Fitting a helical minibinder to an acidic, aromatic surface

A surface that mixes exposed aromatic rings with carboxylates poses a chemical problem: a binder has to cover the rings without stranding the neighbouring charges away from water or a partner. The target here, a DNA-binding protein from Bacillales or possibly one domain of it, presents such a surface to an 87-residue minibinder.

Target sequence: MEYEVVYMKADYEPWWMFEDWEKMVQVRKHFETAEEAKGYLGELKNEFSAKYNYAEERNDCFFAYWSDCERMFCEGCDEDLQIFHGIISLVNGKPASITLINNSNI

Starting binder: QRRPRRKALFKEIQAELRMLVKKASKRDPIRNSPAFQMLEAIYREFLEEYESGDEENDGIFLILAALLMALLLELLAKLEKLKKKKR

Backbone model:
Amino acid sequence: MEYEVVYMKADYEPWWMFEDWEKMVQVRKHFETAEEAKGYLGELKNEFSAKYNYAEERNDCFFAYWSDCERMFCEGCDEDLQIFHGIISLVNGKPASITLINNSNI
Amino acid sequence: QRRPRRKALFKEIQAELRMLVKKASKRDPIRNSPAFQMLEAIYREFLEEYESGDEENDGIFLILAALLMALLLELLAKLEKLKKKKR
């Protein structure tokens, strides 16, 4: 099993995974165990919850954090775009929950 | 249809969806609409179907693409109406 936790910074939430999402990655960490990946994911979520005013998640593997004041103007859109600090957890290269992988009892 | 057209359709949907997501702020009520929620669910399946690479059977991919295009058209039209009211 290959576990990864990714931090990305983009003008869209991480769950859209638009074609350029890998270019938006700031930190990508690989773990051999779910326990290590859970630990790092927990650290990022705690840090981002303290830094940003809003949070949203999808499927227990996509996490978005933002504050209204952090925006970037898009001339093509004629609007300021919201900046999102996104976290993705991956198992074998595919987005998946790592907090529900608690099968160590077996 | 042709395999190059599968990639072109995927890119078109990506571009239209990206435009919707950029224009619909998190505070816009469209983000909570049933059509937007359905768009999110169908898009997840669409990505998986595209990444599977089953080029011999494009039927499911084309159905998902058609559903996404219909939802995108509806949502973009709603978004334009809402922006006109704010201005």

All structures and outcomes here are model predictions, untested by experiment. Each round mutates the parent sequence, meaning the best design so far, and is compared with it. Residues belong to the binder unless assigned to the target.

1. With Arg27→Leu and Arg44→Met, predicted affinity goes down. Loop residue 27 loses a hydrogen bond to target Tyr54 and a salt bridge to target Asp68, neither of which leucine can make. In helix 2, Met44 rests against target Trp15 and Arg58 but gives up arginine's hydrogen bond to the target backbone. The parent sequence stands.

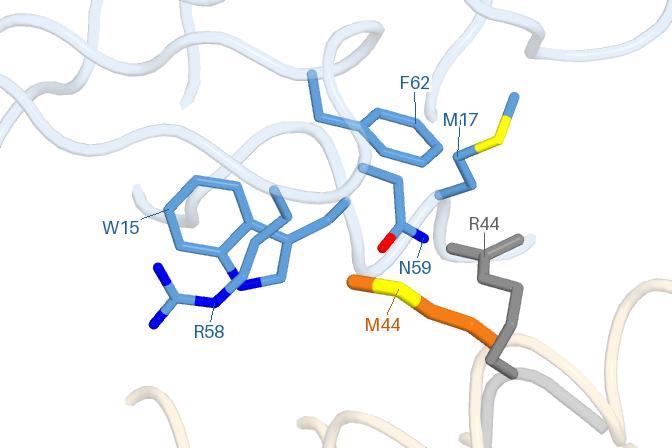
Arg44→Met near target Trp15, Arg58 and Phe62, with the old side chain gray, the new one orange and target residues blue. The close-ups each come from a single predicted structure, whose polar contacts are dashed; the text goes by what most predictions agree on, which may be fewer bonds.

2. My prediction is that Arg18→Lys, Met19→Ala, Lys26→Pro and Ala41→Glu leave binding about unchanged. In helix 1, Lys18 keeps the salt bridge to target Asp20 but not to target Asp11. Loop residue Pro26 trades two salt bridges for contact with target Gln82, and Arg44 loses its contacts. Positions 19 and 41 stay clear of the target. Gains and losses may cancel, and nothing is kept.

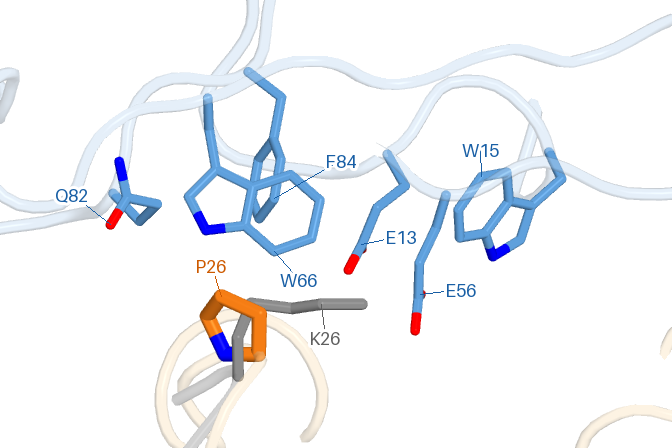
Lys26→Pro beside target Trp66, Gln82 and Phe84.

3. Introduced into the parent sequence, Arg18→Gln, Lys22→Tyr, Glu40→Ile and Tyr43→Ala produce a large predicted loss in binding. The variant cannot be placed reliably on the target and is dropped. The original residues supply salt bridges to target Asp11, Asp20 and Arg58 and cover target Trp16, so helices 1 and 2 probably lose their footing together.

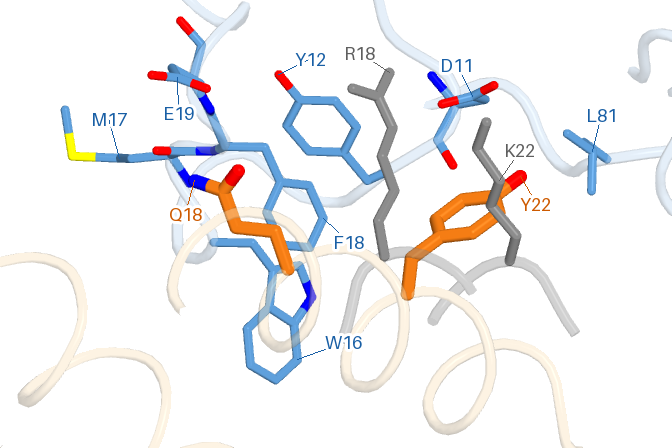
Arg18→Gln and Lys22→Tyr, overlaid on the parent's pose, near target Asp11, Tyr12, Phe18 and Leu81.

4. When Leu17→Val, Lys26→Val, Ala41→Glu and Leu47→Val are applied, binding is expected to weaken. Val17 still meets target Trp16 and Phe18. Val26 stays against target Trp66 and Phe84 but cannot pair with target Glu13 and Glu56. Position 47 loses a marginal contact and Arg44 disengages. These losses may add up, and the set is discarded.

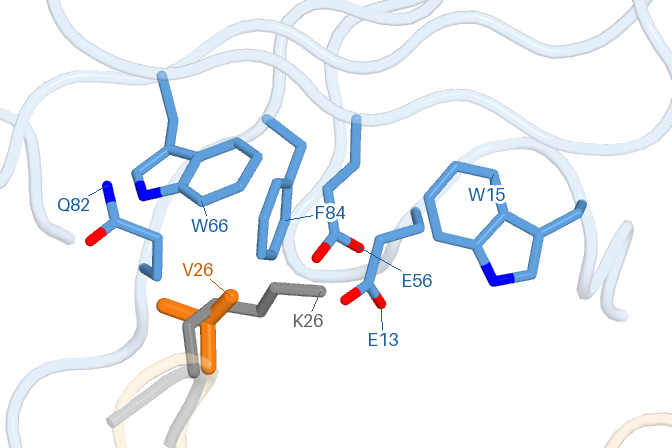
Lys26→Val among target Glu13, Glu56, Trp66 and Phe84.

5. Introduced into the binder, Leu17→Val and Lys26→Pro give an improved computed affinity. Val17 preserves the helix 1 packing against target Trp16 and Phe18. Pro26 surrenders lysine's salt bridges but lies against target Trp66, Gln82 and Phe84; its ring plausibly suits the aromatic patch and stiffens the loop. Arg27, Glu40 and Tyr43 also gain packing. Neither mutation is tested alone, and both enter the parent sequence.

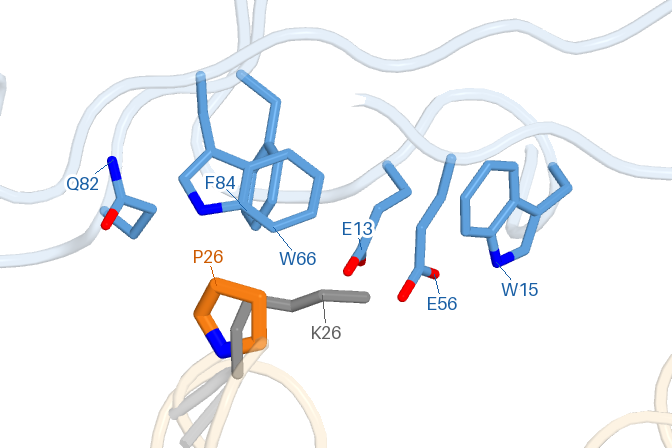
Lys26→Pro with target Glu13, Glu56, Trp66, Gln82 and Phe84.

6. With Lys11→Ser and Val17→Phe, predicted affinity goes sharply down. In helix 1, Ser11 only grazes target Glu19, where lysine forms a salt bridge. Phe17 touches the same target rings as valine, Trp16 and Phe18. Its bulk may strain the fit, but the contacts alone do not explain so large a drop. Neither mutation is kept.

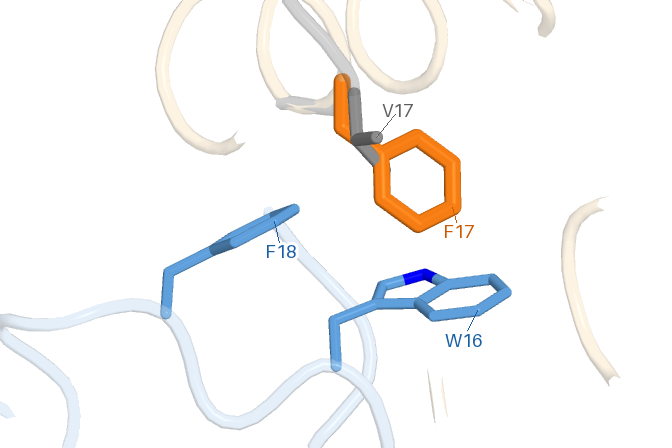
Val17→Phe against target Trp16 and Phe18.

7. My expectation is that Gln14→Asp, Phe36→Asn, Glu40→Gln and Leu47→Lys greatly weaken binding. Asp14 puts a negative charge beside target Glu19, whose backbone glutamine had bonded. In helix 2, Asn36 gives up packing on target Trp16, and Gln40 loses the salt bridge to target Arg58. New hydrogen bonds from positions 36, 40 and 47 apparently cannot compensate. The parent sequence stays.

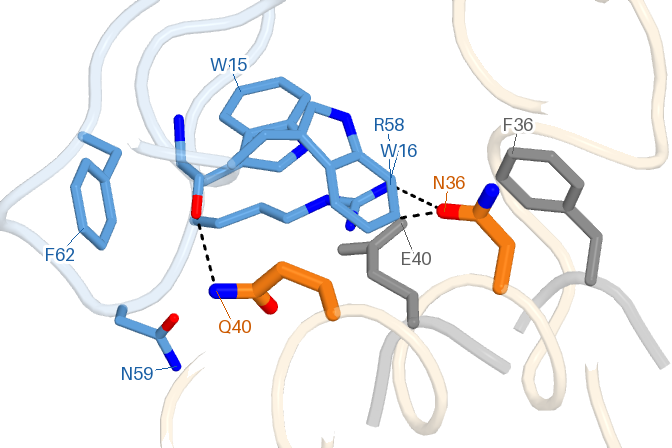
Glu40→Gln and Phe36→Asn near target Trp15, Trp16 and Arg58.

8. In the parent sequence, Gln14→Leu and Tyr43→Met produce a large loss in modelled binding. Both original residues combine packing on target Phe18 with a hydrogen bond to the target backbone, and neither replacement holds a lasting contact. The binder shifts, taking Val17 off target Trp16 and Phe18, which suggests that the original pair helps set its position. Both mutations are dropped.

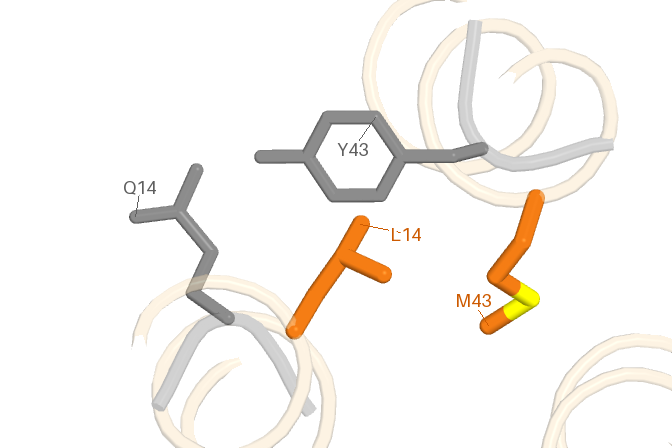
Gln14→Leu and Tyr43→Met, with the old binder overlaid on the new pose and no target residue close enough to draw.

9. When Arg31→His and Arg44→Glu are applied, the hold on the target is predicted to loosen. Loop residue 31 loses its salt bridge to target Glu13, as fits a shorter, mostly neutral histidine. Glu44 gains a hydrogen bond to target Asn59, which arginine only brushes in this parent, while Glu40 loses packing on target Arg58. The lost ion pair may dominate, and the variant is set aside.

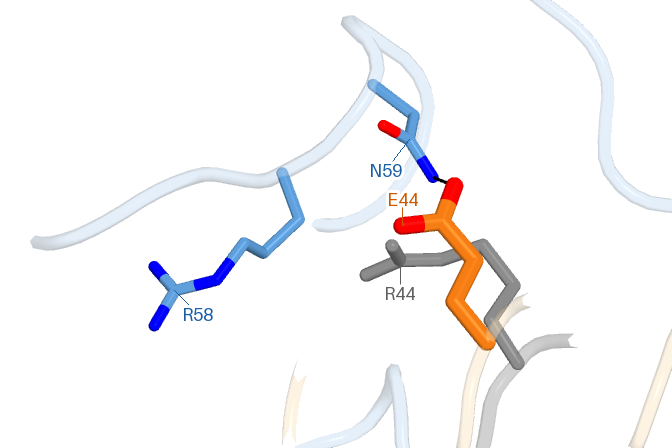
Arg44→Glu beside target Arg58 and Asn59.

10. Placed in the binder, Arg18→Lys and Glu40→Asn give a reduced predicted affinity. Lys18 retains its aromatic packing and target Asp20 but again misses target Asp11. The short, neutral Asn40 still touches target Trp16 but releases target Arg58, and Tyr43 loses its hydrogen bond. A thinner polar network is the likely cost; neither mutation carries forward.

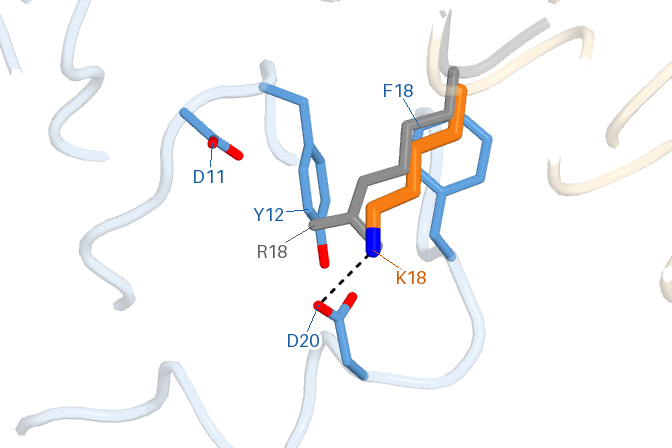
Arg18→Lys with target Asp11, Tyr12, Phe18 and Asp20.

11. With Lys11→Arg, Val21→Ile, Tyr43→Asn and Arg44→Trp, computed affinity falls steeply. Arg11 preserves the salt bridge to target Glu19, Ile21 adds target Phe18, and Trp44 reaches target Trp16. Asn43, however, loses all of tyrosine's contacts. The missing ring is a plausible cause, although crowding by tryptophan cannot be excluded. The set is discarded.

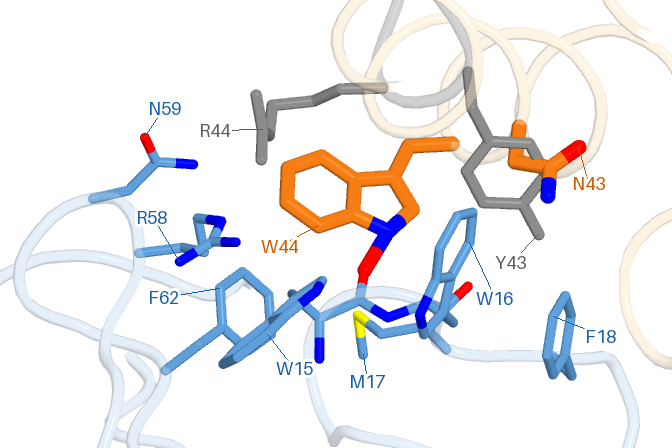
Arg44→Trp and Tyr43→Asn near target Trp16, Phe18 and Asn59.

12. My prediction is that Pro26→Thr and Tyr43→Gln weaken binding. Thr26 keeps target Trp66 and Phe84 but loses target Gln82. Gln43 reproduces tyrosine's hydrogen bond and packing at target Trp16 without reaching target Phe18, and Gln14 loses its contacts too. The hydrogen bond at 43 seems insufficient to preserve the fit. The parent sequence remains.

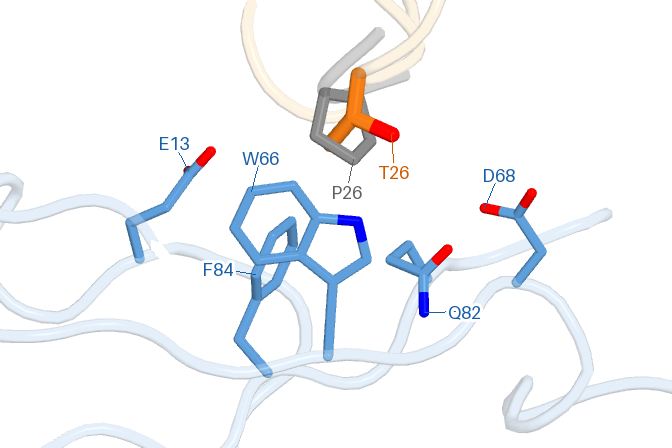
Pro26→Thr beside target Trp66, Gln82 and Phe84.

13. Introduced into the parent sequence, Gln14→Ser, Phe36→His, Tyr43→Phe and Arg44→His produce a predicted loss in binding. His36 and Phe43 maintain the aromatic packing, and His44 gives up only a marginal contact. Ser14 scarcely reaches target Phe18, and the hydrogen bonds from positions 14 and 43 to the target backbone disappear, which may explain the decline. None is retained.

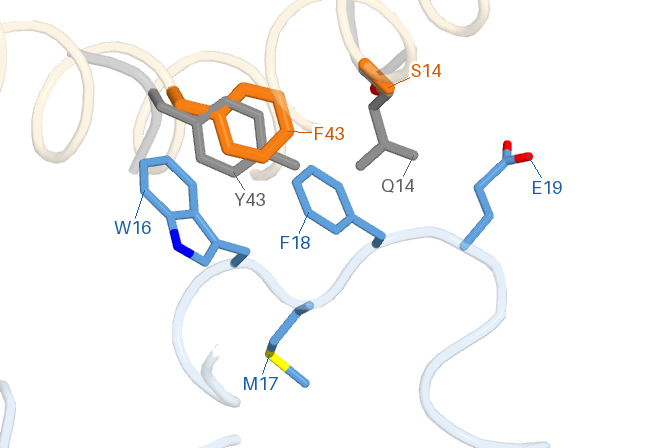
Tyr43→Phe and Gln14→Ser near target Trp16, Phe18 and Glu19.

14. When Lys11→Met, Val21→Ile, Arg44→Glu and Leu47→Met are applied, binding is expected to stay about the same. Met11 replaces the salt bridge to target Glu19 with packing, Ile21 adds target Tyr12, Glu44 bonds to target Asn59, and Met47 remains peripheral. Glu40 and Tyr43 each lose some packing. The exchanges appear to balance, and the parent sequence is unchanged.

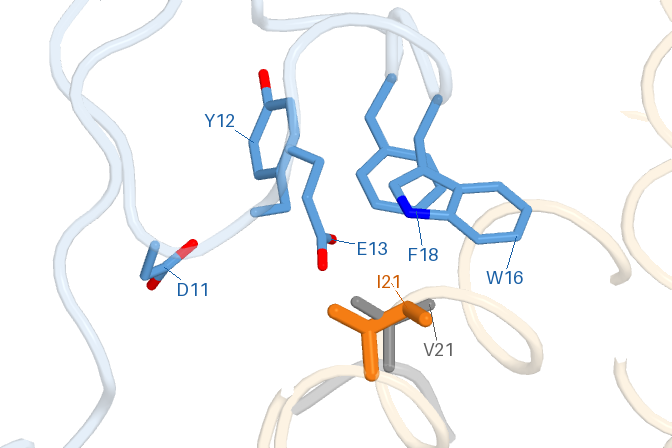
Val21→Ile among target Tyr12, Trp16 and Phe18.

15. Introduced into the binder, Gln14→Arg and Glu40→Gln give a lower modelled affinity. Arg14 forms a salt bridge with target Glu19 in place of the hydrogen bond to its backbone. Gln40 stays on target Trp16 but loses target Arg58. The new ion pair apparently does not repay those losses, and both mutations are dropped.

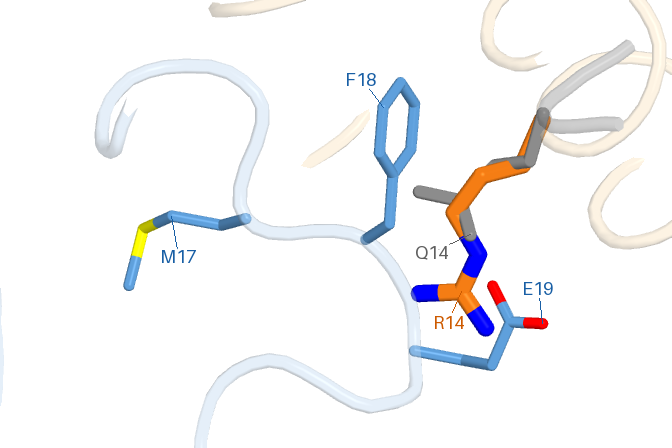
Gln14→Arg beside target Met17, Phe18 and Glu19.

16. With Pro26→Ala and Glu40→His, predicted affinity is far down. Ala26 lacks proline's ring and its contact with target Gln82. His40 lies against target Trp15 and Trp16 but no longer pairs with target Arg58, and Tyr43 loses its hydrogen bond. A looser loop and a missing charge may compound each other. The parent sequence stands.

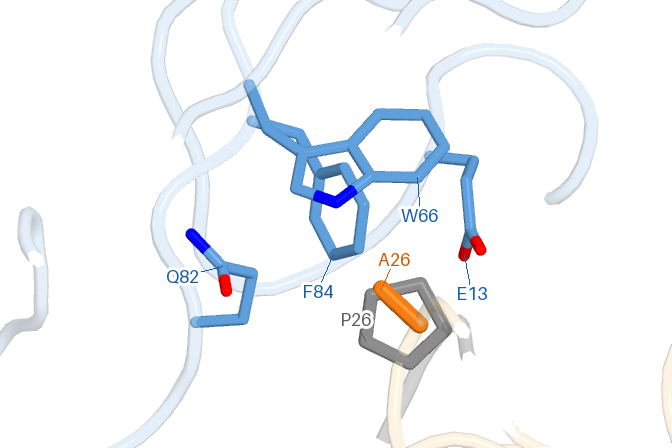
Pro26→Ala near target Trp66, Gln82 and Phe84.

17. My expectation is that Arg18→Gln, Lys22→Leu, Pro26→Arg and Tyr43→Phe severely weaken binding. No trustworthy bound arrangement emerges, so the new contacts are unknown. The set removes two positive charges from helix 1, the loop proline and the tyrosine hydroxyl, and their effects cannot be separated. It is not carried forward.

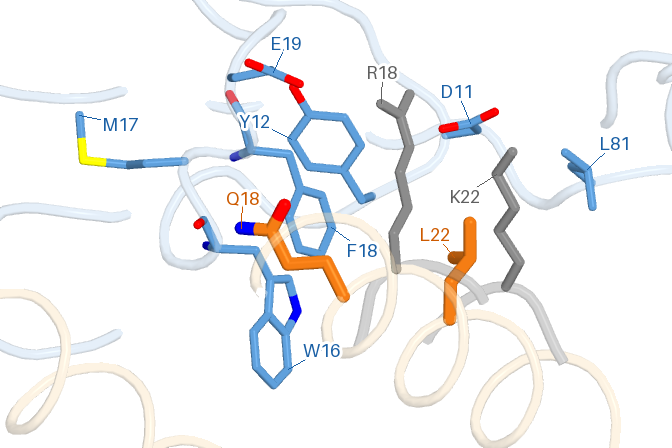
Arg18→Gln and Lys22→Leu, overlaid on the parent's pose, near target Asp11, Tyr12, Phe18 and Leu81.

18. In the parent sequence, Arg18→Met, Lys23→Arg, Asp28→Ser and Arg87→Gln produce a predicted gain in binding. Met18 keeps only the packing on target Phe18, while Arg23 in helix 1 makes a new salt bridge to target Glu79. Gln14, Val21 and Lys22 gain packing, although Arg27 loses some and Tyr43 loses its hydrogen bond. Loop positions 28 and 87 have no stable target partner before or after. The new ion pair and packing may outweigh the salt bridges lost at 18. All four mutations are kept.

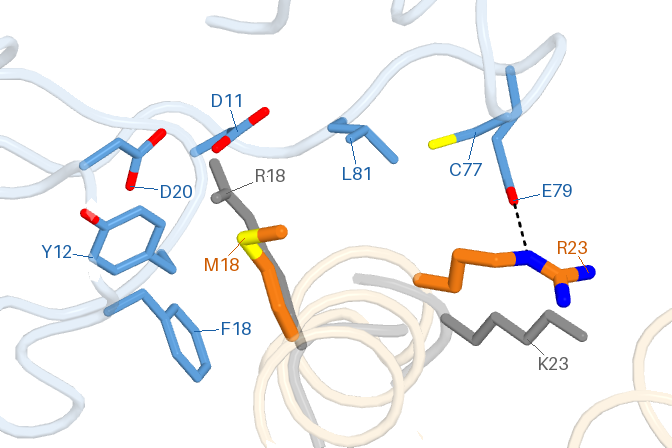
Arg18→Met and Lys23→Arg with target Asp11, Phe18, Asp20 and Glu79.

The best design comes from round 18 and is predicted to bind better than the start. It carries Leu17→Val, Arg18→Met, Lys23→Arg, Lys26→Pro, Asp28→Ser and Arg87→Gln.

Final binder: QRRPRRKALFKEIQAEVMMLVKRASPRSPIRNSPAFQMLEAIYREFLEEYESGDEENDGIFLILAALLMALLLELLAKLEKLKKKKQ

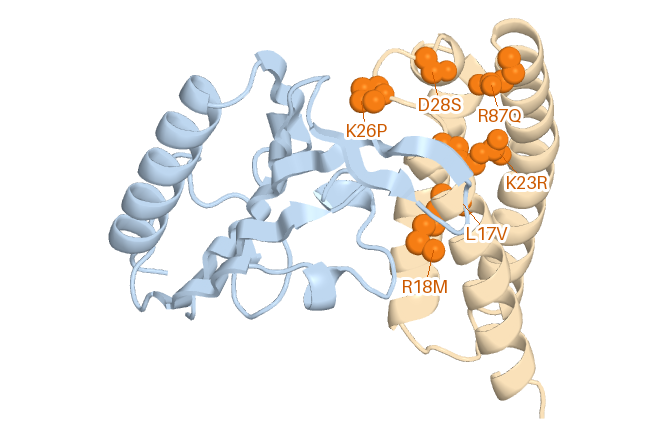
The final complex, with the target pale blue, the binder pale orange and side chains that differ from the start as orange spheres.

The predictions favor a nonpolar cover over target Trp16 and Phe18, built from compact aliphatic residues at 17 and 21, a long side chain at 18, and aromatic rings at 36 and 43. They favor proline at 26, against target Trp66, Gln82 and Phe84, glutamine at 14 to bond the backbone of target Glu19, and glutamate at 40 to pair with target Arg58. Every variant that replaces Gln14, Glu40 or Tyr43 fares worse, though always with other mutations present, so these preferences remain inferences.

Around that core, the favored design sets Lys11, Lys22, Arg27 and Arg31 against target Glu19, Asp11, Asp68 and Glu13 respectively, and both Arg23 and Lys83 against target Glu79. Some polar contacts appear negotiable, including the salt bridges at 11 and 18 and the hydrogen bond from Tyr43. The predictions argue against an acid at 14, a bulky ring at 17, a neutral residue at 40, a nonaromatic residue at 43, and stripping the positive charge from the loop arginines or from 18 and 22 together.